A tyrosine on a helix, near a glutamate and a short strand, marks the binding site on this target, an N-acetyltransferase domain-containing protein from Bacteroidota. The binder is a nanobody. All structures here, and all verdicts on whether a swap strengthens, weakens or maintains binding, are computed rather than measured.

Target sequence: MKPELEHLPLVKNDEKNRFELENNGHLAFIDFEERDSFIALTHTEAAAELAGTGTATALVEKTLHYIEESGKQLMPYCPYVFAFIQKHPEWKRIVSPKFPAYDKL

Starting nanobody: ELQLVESGGGLVQAGGSLTVSCAASGFTSSTYNMGWSRQAPGKERELVAAITKHLVVQYADTVKGRFTISRDNAKNTLYLQMNSLKPEDTAMYYCAASPRFVGKRRLESFDYWGQGTQVTVSG

In the starting model, the nanobody's CDR2 loop runs along the target strand around Leu10 to Lys12. Both CDR2 and CDR3 reach the target helix that carries the tyrosine, Tyr66, and the glutamate, Glu69. Every swap is made in the nanobody and compared with the template, meaning the best design so far.

## Trial 1: Position 104

What does arginine in place of Lys104 do in CDR3?

Prediction: Binding is expected to stay about the same, so the template is unchanged. Lysine rests against the target's Asp14, and arginine keeps that contact while adding a salt bridge. The cost of stripping water from the charges may offset their attraction.

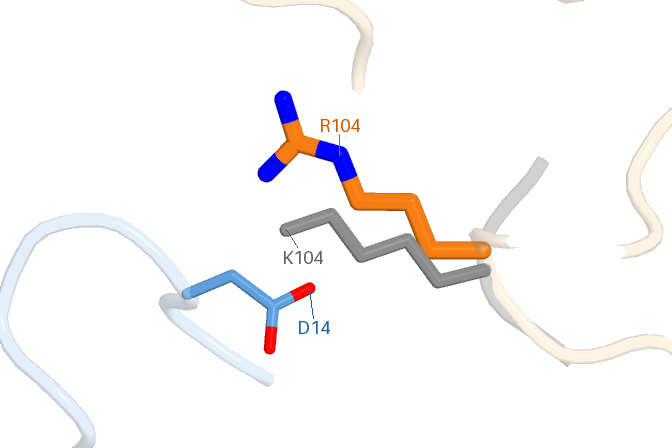
Arginine (orange) in place of Lys104 (gray), beside the target's Asp14 (blue). In every panel, a dashed line is a polar contact in that particular model; the text counts only contacts that most of the models share.

## Trial 2: Position 101

How does CDR3 respond to serine in place of Phe101?

Prediction: The swap is predicted to be highly damaging, and phenylalanine stays. Its ring lies against the target's Tyr66, Glu69 and Ser70, whereas the serine variant cannot be placed reliably. A small polar side chain probably cannot cover this stretch of helix.

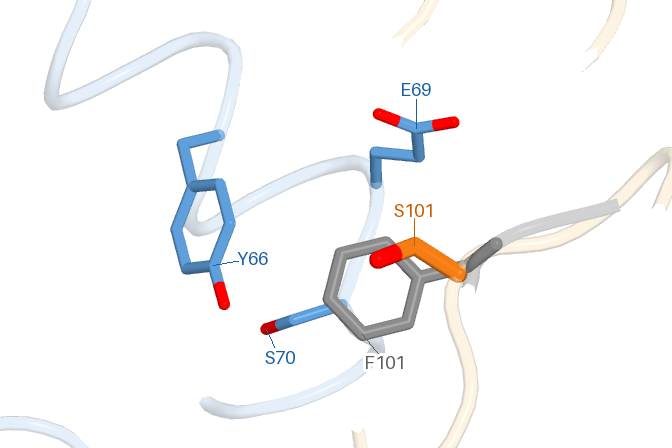
Serine in place of Phe101, with the target's Tyr66, Glu69 and Ser70.

## Trial 3: Position 56

What follows from leucine in place of Val56, in CDR2?

Prediction: A large predicted loss follows, so valine remains. It nestles against Leu10 on the target's strand and Tyr66 on its helix. With leucine the binding arrangement becomes uncertain, suggesting that a longer side chain does not fit, even a hydrophobic one.

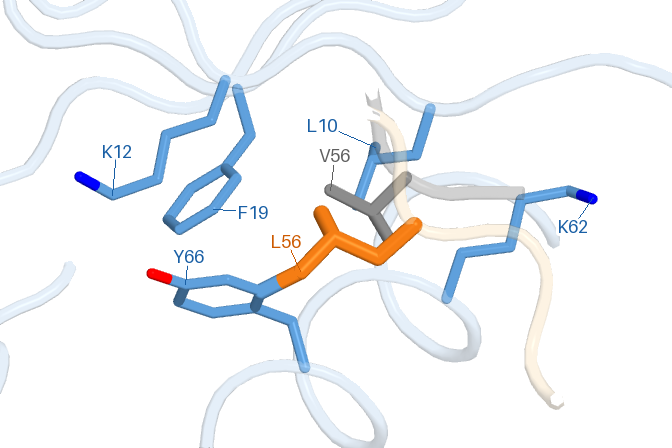
Leucine in place of Val56, among target residues including Leu10 and Tyr66.

## Trial 4: Position 101

What is the effect of arginine in place of Phe101?

Prediction: Predicted binding is far weaker, and the template stands. The ring's packing against the target's Tyr66, Glu69 and Ser70 gives way to a complex too uncertain to interpret. Arginine is large, so size alone seems insufficient here.

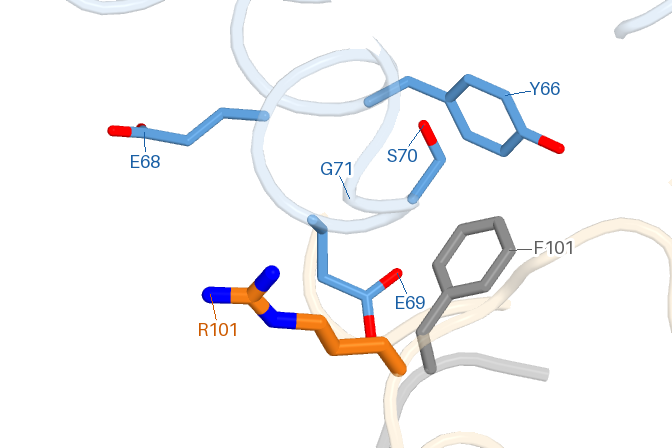
Arginine in place of Phe101, near the target's Tyr66, Glu69 and Ser70.

## Trial 5: Position 29

In CDR1, how does phenylalanine in place of Ser29 fare?

Prediction: It is expected to help, and Phe29 enters the template. Neither residue makes a lasting contact with the target, so the contacts do not explain the result.

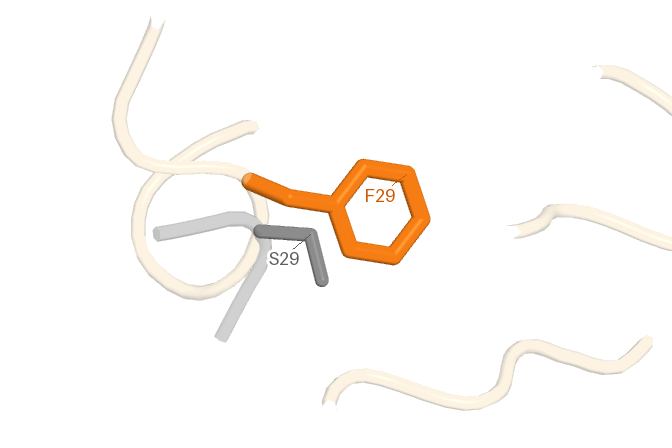
Phenylalanine in place of Ser29, with no target residue close enough to draw.

## Trial 6: Position 101

With Phe29 present, what does arginine in place of Phe101 do?

Prediction: It is again predicted to impair binding severely and is dropped. Phenylalanine covers the target's Tyr66, Glu69 and Ser70, while arginine yields no dependable model of the complex. The apparent need for the ring survives the change in CDR1.

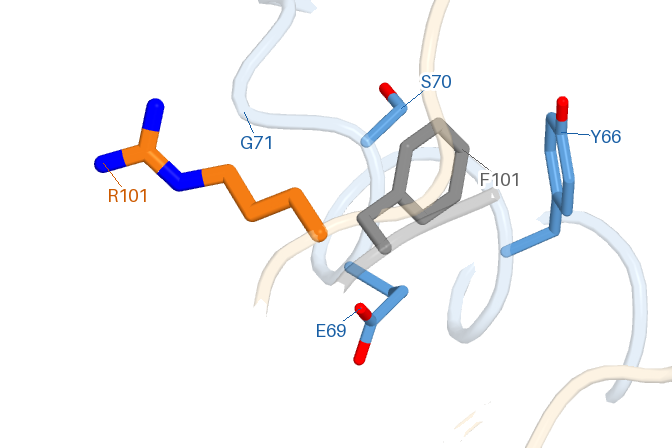
Arginine in place of Phe101, with the target's Tyr66, Glu69, Ser70 and Gly71.

## Trial 7: Position 53

What happens in CDR2 with asparagine in place of Lys53?

Prediction: The swap is expected to hurt, so lysine is kept. Lysine forms a salt bridge with the target's Glu69, which the shorter, neutral asparagine only grazes. Leaving that glutamate without a good partner is a plausible cause.

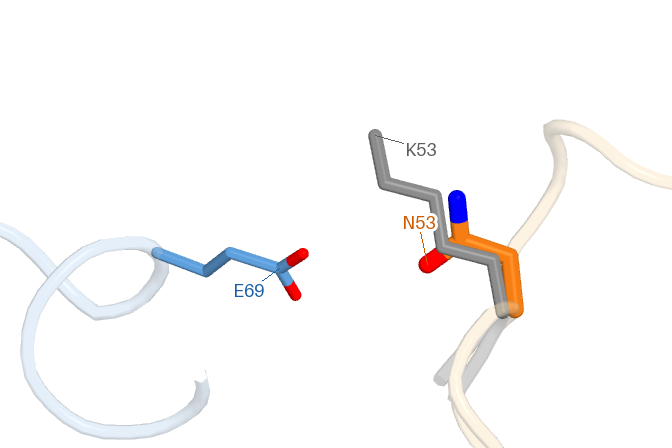
Asparagine in place of Lys53, beside the target's Glu69.

## Trial 8: Position 105

How does methionine in place of Arg105, in CDR3, affect binding?

Prediction: Predicted binding is stronger, and Met105 joins Phe29 in the template. The swap removes a positive charge, but neither side chain steadily engages the target, which leaves the cause open.

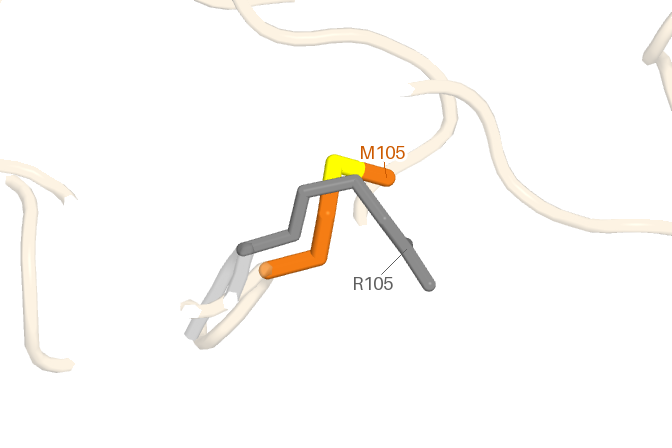
Methionine in place of Arg105, with no target residue near enough to show.

## Trial 9: Position 103

What comes of arginine in place of Gly103, also in CDR3?

Prediction: The predicted loss is large, and glycine stays. Its backbone donates or accepts a hydrogen bond with the target's Tyr66, whereas arginine hardly meets that residue. Glycine may allow a loop shape that a residue with a side chain cannot easily adopt.

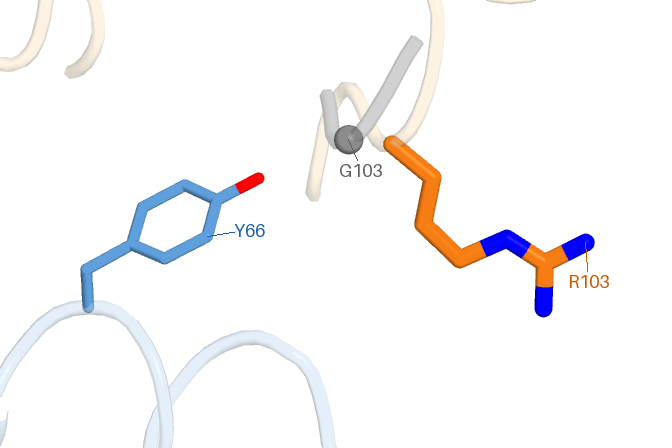
Arginine in place of Gly103, next to the target's Tyr66.

## Trial 10: Position 101

On a template carrying Phe29 and Met105, how does arginine in place of Phe101 fare?

Prediction: It is expected to hurt badly, so Phe101 remains. This time arginine can be placed: it retains the target's Glu69 and Ser70 and reaches Gly71, but loses Tyr66. Packing against the tyrosine thus looks like an important part of phenylalanine's contribution.

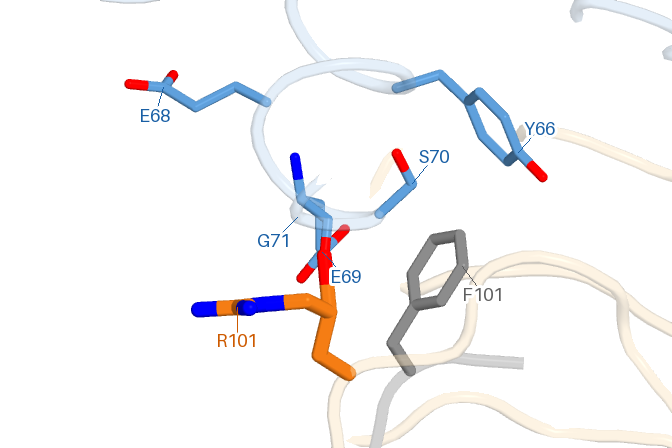
Arginine in place of Phe101, among the target's Tyr66 and Glu68 to Gly71.

## Trial 11: Position 56

What does isoleucine in place of Val56 do in CDR2?

Prediction: Predicted binding is much weaker, and the swap is discarded. Valine fits against the target's Leu10 and Tyr66, but the isoleucine variant finds no convincing position. Isoleucine keeps valine's branching and, like leucine, adds just one carbon, which points to a tight limit on space.

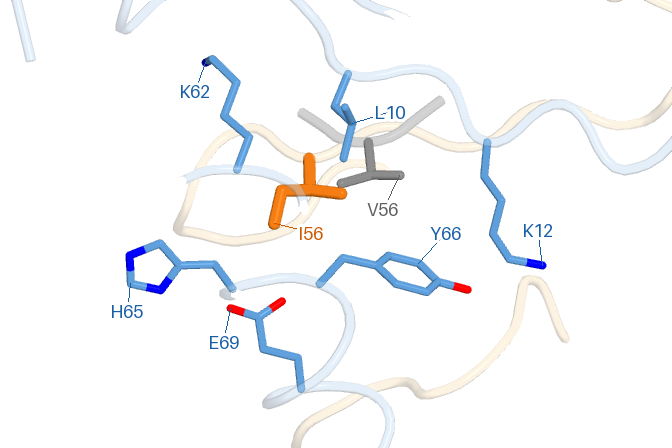
Isoleucine in place of Val56, with target residues including Leu10, His65 and Tyr66.

## Trial 12: Position 53

How does serine in place of Lys53 compare with the template?

Prediction: It is predicted to be tolerated, with no real gain, so lysine stays. The salt bridge to the target's Glu69 fades to a faint contact, but the nanobody's His54 gains a hydrogen bond to that glutamate. This compensation, not seen with asparagine, may explain why the two swaps differ.

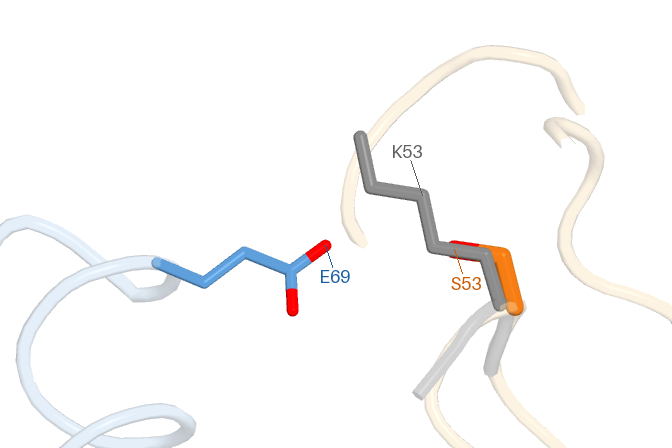
Serine in place of Lys53, near the target's Glu69.

## Trial 13: Position 57

What results from threonine in place of Val57, in CDR2?

Prediction: The swap is predicted to be very damaging and is not kept. Valine makes backbone hydrogen bonds with the backbone of the target's Leu10 and Lys12 and leans on Val11. The threonine variant has no trustworthy placement. As the two side chains are similar in shape, a polar hydroxyl at a hydrophobic contact may be responsible.

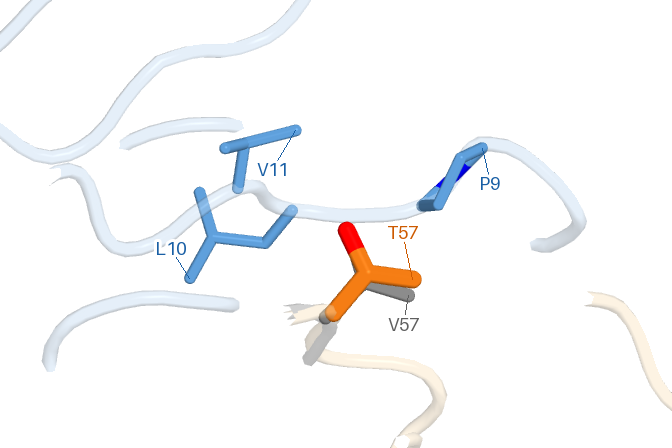
Threonine in place of Val57, laid onto the earlier design's pose, with the target's Pro9, Leu10 and Val11.

## Trial 14: Position 54

How does CDR2 fare with arginine in place of His54?

Prediction: This swap is predicted to improve binding, and Arg54 is carried forward. Histidine only brushes the target's Glu69, while arginine lies against His65 and Glu69 and forms a salt bridge with the latter. The nanobody's Lys53 loses its own bridge, so the benefit may come from pairing the charge and adding packing together.

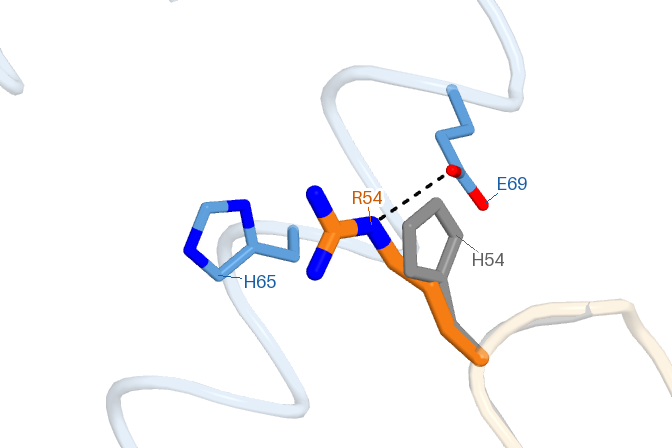
Arginine in place of His54, with the target's His65 and Glu69.

## Trial 15: Position 58

What is the effect of aspartate in place of Gln58, in CDR2?

Prediction: There is a predicted loss, and glutamine remains. It rests on the target's Lys12, whereas aspartate gives up that packing and sits near the target's Asp14. Repulsion between the acids probably outweighs any attraction to the lysine.

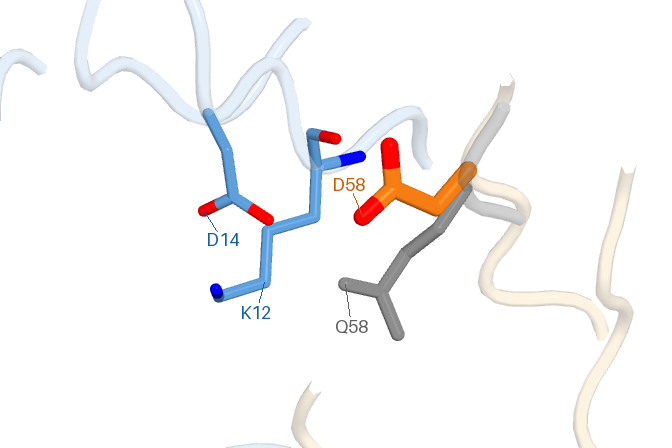
Aspartate in place of Gln58, near the target's Lys12 and Asp14.

## Trial 16: Position 53

With Arg54 next door, what does arginine in place of Lys53 do?

Prediction: Predicted binding is essentially unchanged, and the template keeps lysine. Lys53 now scarcely reaches the target's Glu69, and arginine restores a salt bridge from this position. It may add little because the template already pairs that glutamate with Arg54.

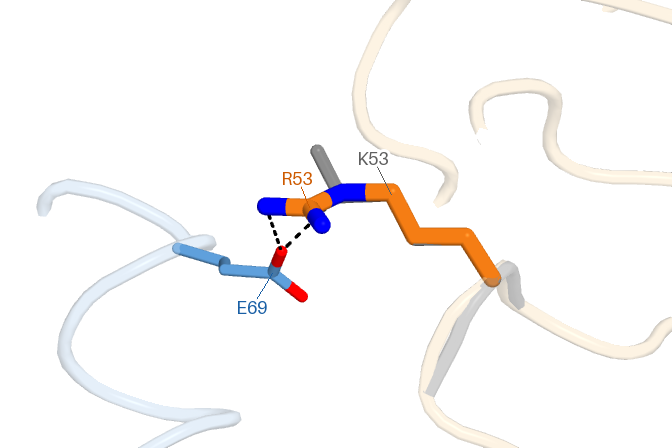
Arginine in place of Lys53, beside the target's Glu69.

## Trial 17: Position 55

What happens with tyrosine in place of Leu55, in CDR2?

Prediction: Tyrosine is predicted to impair binding, so leucine stays. Both residues sit against the target's His7 and pair with Leu10 through backbone hydrogen bonding. The contacts therefore offer no clear reason for the difference.

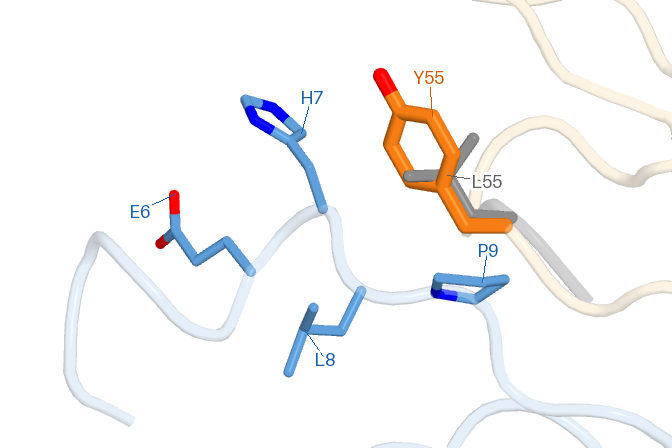
Tyrosine in place of Leu55, with the target's Glu6, His7, Leu8 and Pro9.

## Trial 18: Position 57

How does glutamine in place of Val57 fare?

Prediction: It is expected to hurt greatly, and valine is retained. Backbone pairing with the target's Leu10 and Lys12 persists, but the packing valine now makes with Pro9 and Val11 disappears. The nanobody's Leu55 also lets go of the target's His7 and Leu10, and Gln58 of its Lys12. As with threonine, a polar side chain seems ill suited to this hydrophobic patch.

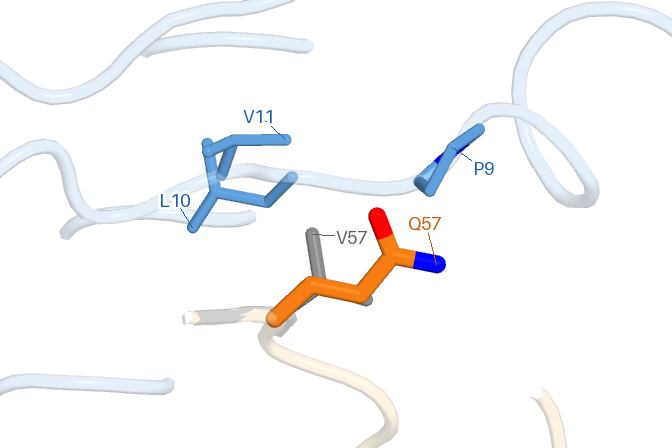
Glutamine in place of Val57, with the target's Pro9, Leu10 and Val11.

## What the target wants

The best design carries phenylalanine in place of Ser29, arginine in place of His54 and methionine in place of Arg105. Its predicted binding is far stronger than that of the starting nanobody, and its interface is modelled with confidence.

Final nanobody: ELQLVESGGGLVQAGGSLTVSCAASGFTFSTYNMGWSRQAPGKERELVAAITKRLVVQYADTVKGRFTISRDNAKNTLYLQMNSLKPEDTAMYYCAASPRFVGKMRLESFDYWGQGTQVTVSG

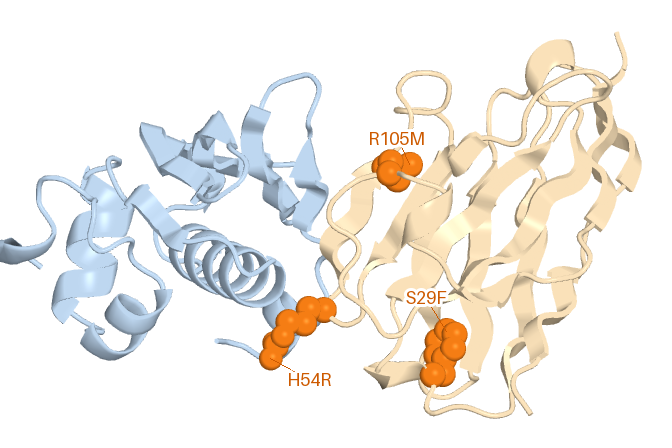
The whole final complex, with the target pale blue, the nanobody pale orange and the side chains that differ from the start as orange spheres.

Along the target's strand, the predictions favor backbone pairing through the nanobody's Leu55 and Val57, supported by compact hydrophobic side chains. Valine is preferred at positions 56 and 57, leucine over tyrosine at 55, and glutamine over aspartate at 58.

At the helix, they favor the aromatic ring of the nanobody's Phe101 against the target's Tyr66, with glycine at position 103. The target's Glu69 appears to want a partner, best supplied here by Arg54, and a further salt bridge from position 53 brings no predicted gain. The nanobody's Phe29 and Met105 are favored too, although no contact accounts for either.

The swaps to avoid, by these predictions, are those that enlarge Val56, make position 57 polar, bring an acid near the target's Asp14, add bulk at Gly103 or remove the ring of Phe101.